A minibinder against ribose 5-phosphate isomerase B

The target was bacterial ribose 5-phosphate isomerase B, which interconverts ribose 5-phosphate and ribulose 5-phosphate.

Target sequence: MGKKVVIGTDHLGLEMKNALVEHLRGKGHEVEDIGVHEDQPVDYPDIALELAERIARGEHERGILICGTGLGMAITANKVPGVRAASVSDPYAAERAIASNNAQVITMGALNTGPNVAKMLADIWLSNEFQGGGSARKVDKMNEIDARYREQRTS

Starting binder, 91 residues: SLLEELRDVMKEVAELIKDSDDKDAKYLRRMMRRYLDKFNRYEERGGDDDDDEEAEEIERMMRTILRFLYEQLQLLKEEKKDDKDDDDDDN

Predicted structure:
């Protein structure tokens, strides 16, 4: 039931992050909170990078990133090799993000998402698993695209 | 039916949030309207027997939204029970 989750936010999502951490720990998840911990401005790509690296290294199974809209967090996290991040604002999207797309990271926006909705979106995503089957081949194509362009940069 | 159950739960949620204007309430109104419109349009097409994959996806979507709304309804009812009765100093 419980999963090992890492959660991070810029200063805009501080309140939502704190609510999510409390909620998810209450649900039995092992939650590592990488901040921010204070209402001080930070550059959201730095938070996204740290979280995405923990996912890519296998330190955590699932990650949650929050900023104003969640979009920049997803864009940045997806630049880390092996990471699939999806911005979710809808219960069905939250389910499909893991069940169909095997997203190890979801992102949400603090400016347009209340804490109760955020809790439930996370619950849906964390309570579901990648379904495999036909979806696995398509996820493999996503990973192949990522590997191809990463090889160009390191050659 | 599943859609009738969804309409009933949506009405209950709407009633509980009718005087609230926080982010959760605004989101719930918008989300419920969007999904209700989507499901009504699907029903108007007669449930589209030509596409078994679409029908399965719509049913999965209805079930996910219904579960989400039941959980929101439970949260909202609990919030109203905790409102003032135990924390007031007028006992």
């Amino acid at each position: 039931m419980g999963k090992k989750v890492v959660i991070g936010t810029d200063h805009l999502g501080l309140e939502m992050k704190n609510a999510l951490v409390e909620h998810l720990r209450g649900k039995g998840h092992e939650v590592e909170d990488i901040g921010v911990h204070e209402d001080q401005p930070v550059d959201y790509p730095d938070i996204a990078l740290e979280l995405a690296e923990r996912i890519a290294r296998g330190e955590h199974e699932r990650g949650i990133l929050i900023c104003g809209t969640g979009l920049g967090m997803a864009i940045t996290a997806n630049k880390v090799p092996g990471v699939r991040a999806a911005s979710v604002s809808d219960p069905y999207a939250a389910e499909r993000a893991i069940a169909s797309n095997n997203a190890q990271v979801i992102t949400m926006g603090a400016l347009n998402t209340g804490p109760n909705v955020a809790k439930m979106l996370a619950d849906i995503w964390l309570s579901n698993e990648f379904q495999g089957g036909g979806s696995a081949r398509k996820v493999d194509k996503m990973n192949e695209i990522d590997a191809r362009y990463r090889e160009q940069r390191t050659s | 039916s599943l859609l009738e159950e969804l309409r009933d739960v949506m009405k209950e949620v709407a009633e509980l949030i009718k005087d609230s204007d926080d982010k959760d309430a605004k989101y719930l109104r918008r989300m419920m309207r969007r999904y209700l419109d989507k499901f009504n349009r699907y029903e108007e097409r007669g449930g589209d027997d030509d596409d078994d994959e679409e029908a399965e996806e719509i049913e999965r979507m209805m079930r996910t939204i219904l579960r989400f709304l039941y959980e929101q309804l439970q949260l909202l009812k609990e919030e109203k029970k905790d409102d003032k009765d135990d924390d007031d100093d007028d006992n």

The site comprised two helices of the target, one bearing P91, Y92, E95 and R96 and the other running from P115 to S127, with adjoining loops that included S89, D90 and A110 to G114. The binder met it with its second and third helices. All structures and binding changes described here were computed, and none was observed experimentally. Each mutant was compared with the template, the best design up to that point. Mutations always refer to the binder.

The first mutant, R34→K, altered a second-helix arginine that formed a salt bridge with the target's D90. Predicted binding stayed about the same. Lysine kept the bridge, suggesting that either positive side chain could serve.

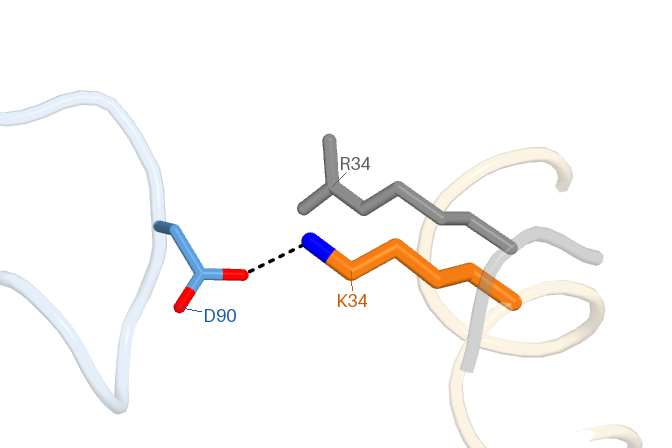
R34→K beside the target's D90, with the old side chain gray, the new one orange and target residues blue. Throughout, dashed lines are the polar contacts of just the one model drawn; some don't hold up in repeat predictions, and the text doesn't count them.

D24→P/Y35→H changed two second-helix residues: D24 hydrogen-bonded to the target's backbone at N116 and V117, and Y35 to its D90. The mutant was predicted to be far less able to bind, and no reliable complex emerged. Aspartate suits the exposed backbone amides at the start of a target helix, and proline cannot replace those bonds, although the histidine may also have contributed.

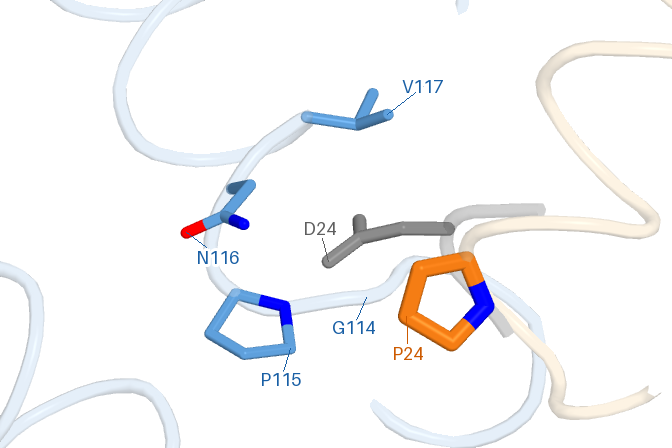
D24→P, laid onto the template's pose, near target residues G114 to V117.

Y35→R/L75→K replaced the same tyrosine and a third-helix leucine lying against the target's N116 and M120. With both adopted, the model held the target about equally tightly. R35 formed a salt bridge with D90, plausibly substituting for the tyrosine's bond, while K75 touched only N116. Elsewhere, the binder's R67 paired with the target's E95, and its F68 lost contact with I124.

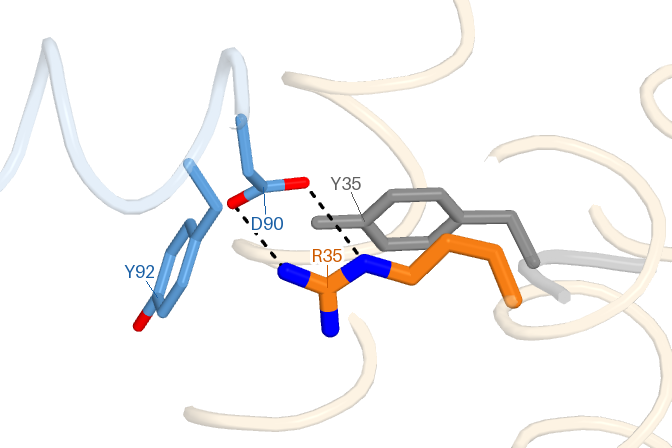
Y35→R near the target's D90 and Y92.

E57→D/E71→M altered third-helix glutamates resting on the target's Y92 and M120, respectively. The pair had little effect on predicted binding. D57 only grazed Y92, while M71 reached both M120 and D123. The binder's K23 and Y27 lost some packing, so gains and losses may have cancelled.

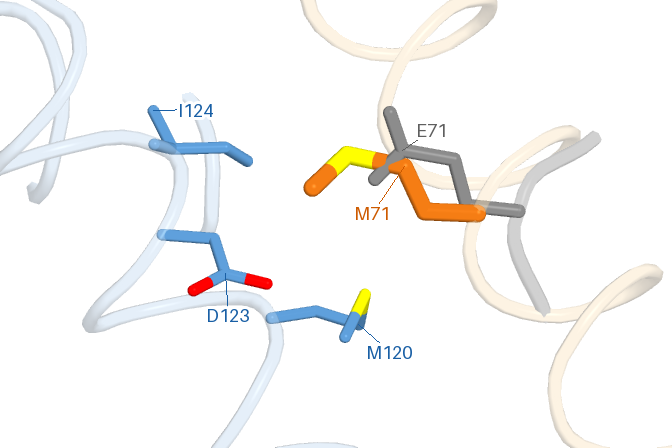
E71→M beside the target's M120, D123 and I124.

K23→E reversed the charge of a second-helix lysine that hydrogen-bonded to the target's A110 backbone and lay along T113 and G114. With this change, computed binding went down, and the template was kept. Glutamate merely brushed N112 and G114, probably because a carboxylate cannot donate a hydrogen bond to a backbone carbonyl as lysine can.

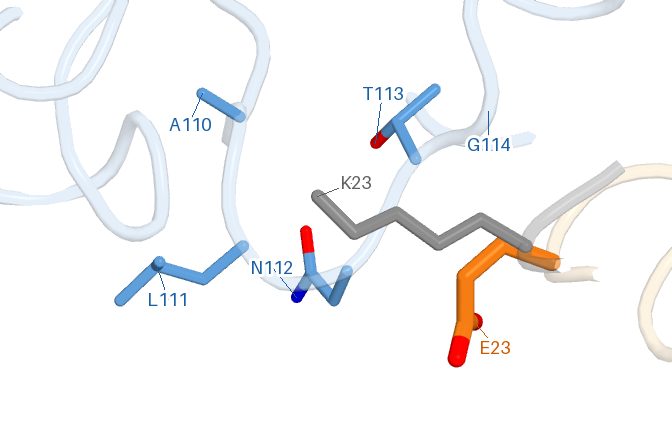
K23→E beside the target loop from A110 to G114.

In Y27→R/T64→H, the second-helix tyrosine had bonded to the target's S89 backbone and touched V117, while the third-helix threonine had sat against P91 and Y92 and bonded to E95. Predicted binding fell sharply, and the binder could not be placed with confidence. Lost aromatic packing at 27 or crowding at 64 could have been responsible.

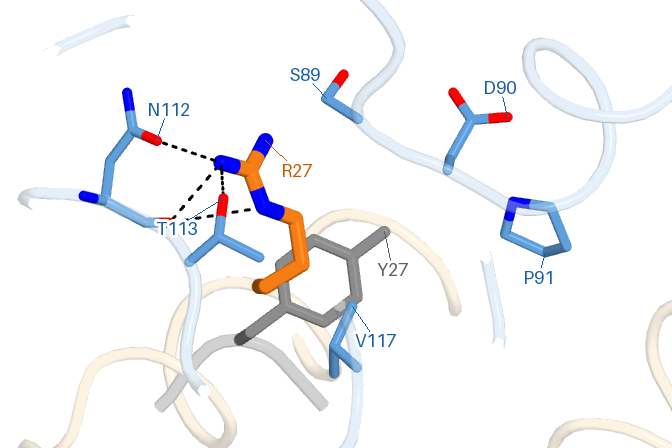
Y27→R among target residues including S89, D90, P91 and V117.

D24→I/E57→D again replaced the aspartate bonded to the target's N116 and V117 backbone, and shortened the glutamate beside Y92. This mutant was expected to be much less able to bind, and its placement was uncertain. Since E57→D had been tolerated in another pairing, suspicion fell on isoleucine, whose side chain cannot accept hydrogen bonds.

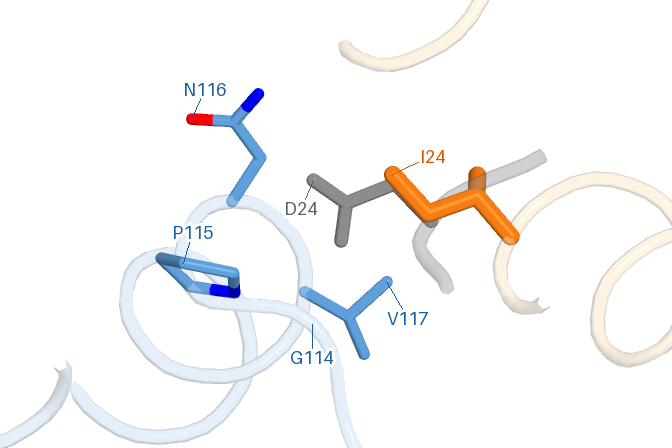
D24→I near target residues G114 to V117.

E71→S/Q72→F changed third-helix neighbors, the glutamate against the target's M120 and a glutamine bonded to its N116 backbone. Together they were predicted to hold the target more tightly, and this mutant became the template. S71 scarcely reached M120, but F72 settled against N116, V117 and M120, and the binder's D24 gained a further hydrogen bond to N116. Covering this largely nonpolar patch with a ring was a plausible benefit, though neither mutation was tested alone.

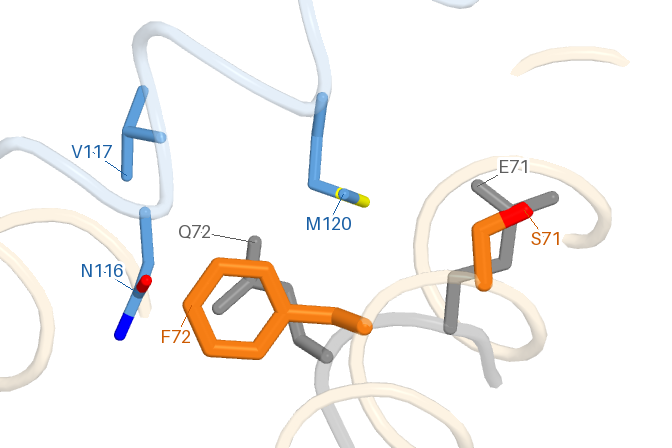
Q72→F and E71→S beside the target's N116, V117 and M120.

Y35→N/M61→L replaced the tyrosine bonded to the target's D90 and a third-helix methionine against its Y92. The pair greatly weakened predicted binding. L61 still touched Y92, but N35 had no lasting contact, and the binder's F72 lost V117. Asparagine was probably too short to reach D90, although leucine's branched shape may also have disturbed the fit.

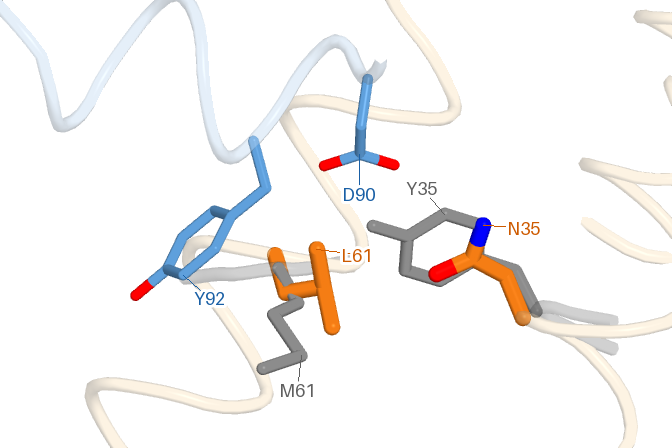
Y35→N and M61→L near the target's D90 and Y92.

K84→D reversed a charge late in the third helix, clear of the target. When it was made, modelled binding hardly moved. Aspartate was likewise out of contact, which probably explained the indifference.

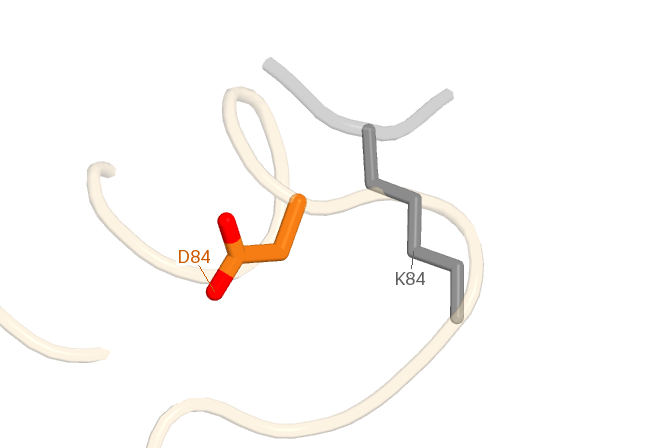
K84→D, with the template laid onto the new pose and no target residue close enough to draw.

E59→K made the opposite reversal at another third-helix position without a steady target contact. Predicted binding stayed level, and lysine found no partner either.

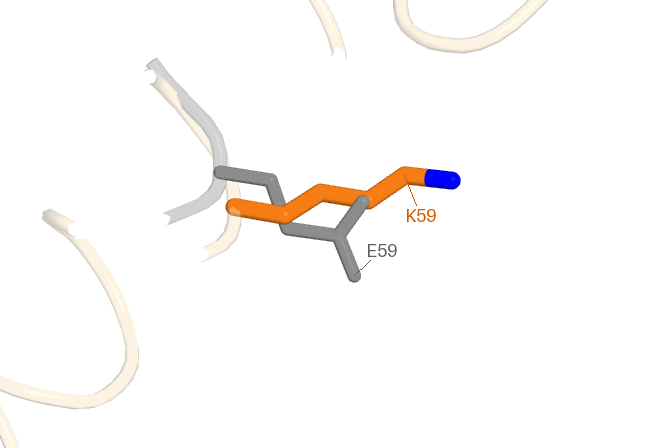
E59→K, with no target residue close enough to draw.

K11→R/S71→M changed a first-helix lysine away from the interface and the serine grazing the target's M120. The mutant was predicted to be about as able to bind as the template, which was retained. R11 stayed out of contact, while M71 spread over M120, D123 and I124, and the binder's R67 bonded to S127. These added contacts brought no evident gain.

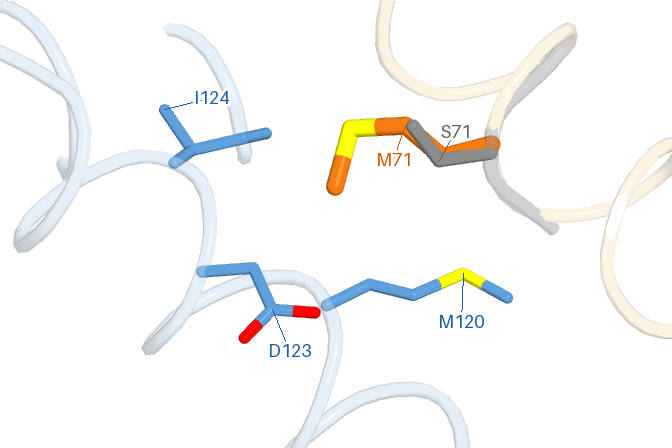
S71→M beside the target's M120, D123 and I124.

T64→V/S71→M combined the same serine replacement with a change to the threonine that touched the target's Y92 and bonded to E95. With both in place, the model held the target more tightly, and the mutant became the template. V64 gave up the hydrogen bond but nestled against P91, Y92 and E95, while M71 repeated its earlier contacts. Valine, similar to threonine in shape but nonpolar, plausibly suited the proline and tyrosine rings. The preceding mutant pointed to valine as the difference, but it may have needed methionine alongside.

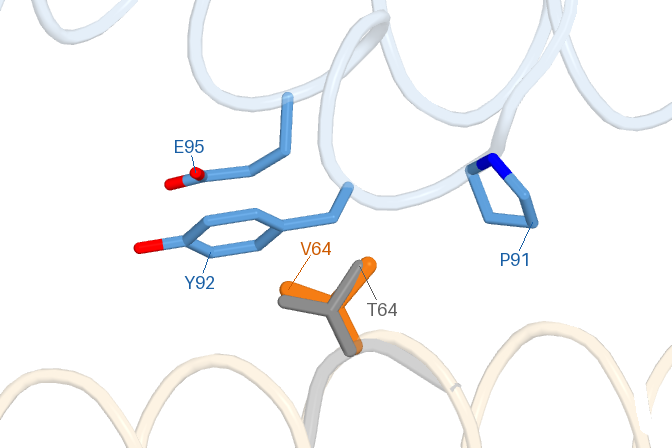
T64→V against the target's P91, Y92 and E95.

S20→K altered a loop residue just before the second helix, with no steady target contact. It improved predicted binding and was carried into the template. K20 made no lasting contact either, while the binder's L75 regained the target's M120 and its M71 lost I124. These shifts did not clearly explain the gain.

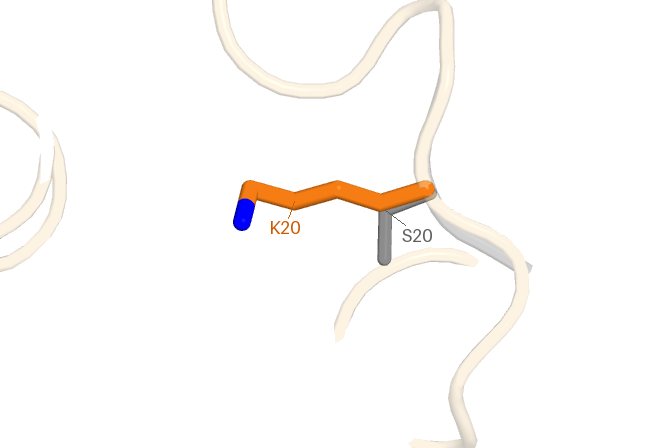
S20→K, with no target residue close enough to draw.

L36→G/F72→L replaced a second-helix leucine outside the interface and the ring covering the target's N116, V117 and M120. When both were made, computed binding stayed about level. G36 made no contact and L72 kept only M120, but the binder's L28 now touched V117, perhaps compensating for the smaller side chain.

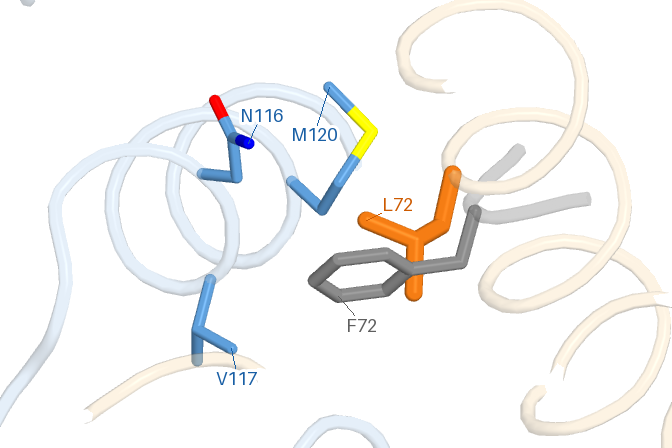
F72→L beside the target's N116, V117 and M120.

V13→I/L75→V changed a first-helix valine away from the target and the leucine against its N116 and M120. Predicted binding was essentially unchanged. I13 remained out of contact and V75 kept only M120, which suggested, as lysine had earlier, that position 75 was permissive.

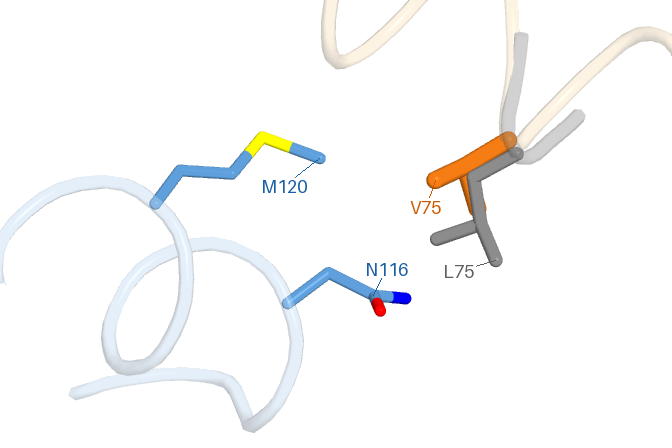
L75→V near the target's N116 and M120.

E57→N/K84→D altered a glutamate that by now only skimmed the target's Y92, along with the outlying lysine. The mutant was expected to bind about as well as the template. N57 still skimmed Y92 and D84 touched nothing, consistent with both being peripheral. The binder's R60 lost a hydrogen bond to Y92 at no apparent cost.

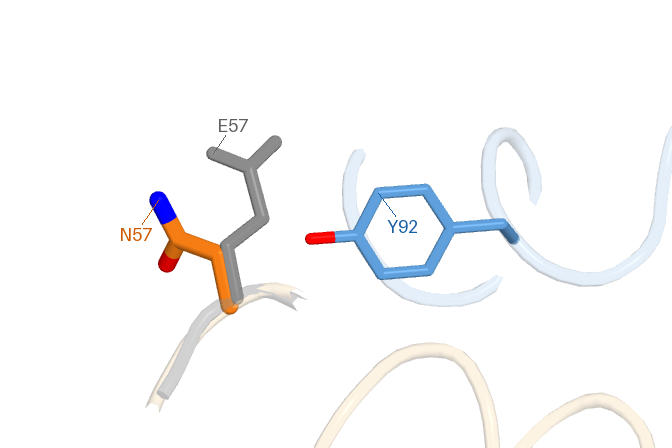
E57→N near the target's Y92.

R34→H/Y35→G replaced both residues that engaged the target's D90. With these adopted, the model held the target more weakly, and the template stood. Neither new residue kept a steady contact, and the binder's I65 lost P91. Leaving D90 without a partner was a likely cause, though glycine may also have loosened the helix. The drop was smaller than with Y35→N/M61→L on an earlier template, so lost D90 contact alone probably did not explain that result.

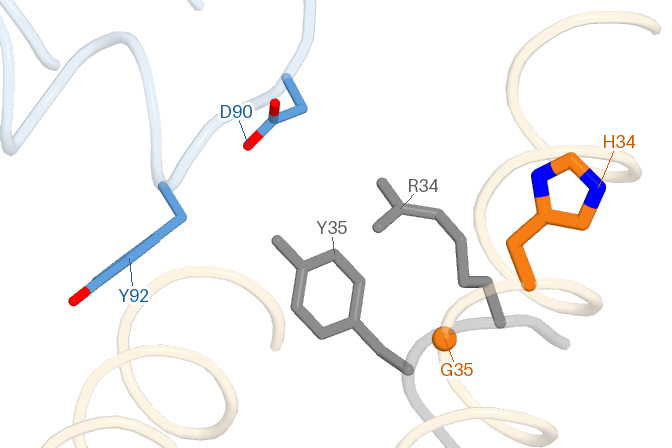
Y35→G and R34→H near the target's D90 and Y92.

The best design overall carried S20→K/T64→V/E71→M/Q72→F. It was predicted to bind far better than the starting binder, with a confidently modelled interface.

Final sequence: SLLEELRDVMKEVAELIKDKDDKDAKYLRRMMRRYLDKFNRYEERGGDDDDDEEAEEIERMMRVILRFLYMFLQLLKEEKKDDKDDDDDDN

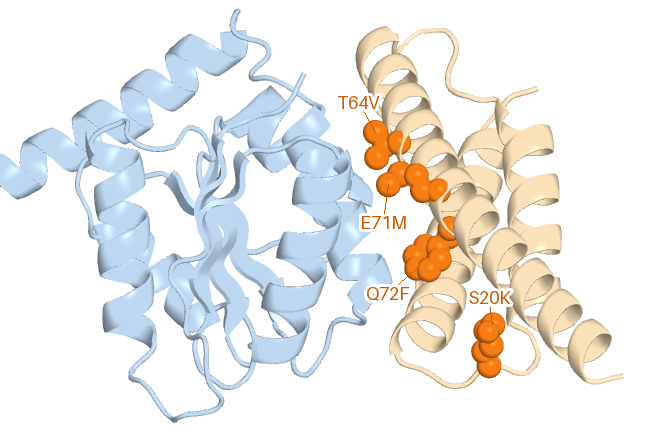
The final complex, with the target pale blue, the binder pale orange and side chains that differ from the start as orange spheres.

On the binder's second helix, the predictions favored polar side chains matched to specific target groups: lysine at 23 for the backbone of A110 and L111, aspartate at 24 for that of N116 and V117, and tyrosine at 27 for S89 and V117. The target's D90 was best served by arginine or lysine at 34 and a long hydrogen-bond donor, tyrosine or arginine, at 35.

On the third helix they favored nonpolar cover: M61, V64 and I65 over the target's P91 and Y92, and F68, M71 and F72 around its M120, although I65 and F68 were never varied. Leucine was tolerated at 72, positions 57 and 75 were forgiving, and lysine at 20 was preferred for unclear reasons. The predictions argued against glutamate at 23 and, on the evidence of paired mutations, against proline or isoleucine at 24, short side chains at 35, and arginine at 27 combined with histidine at 64.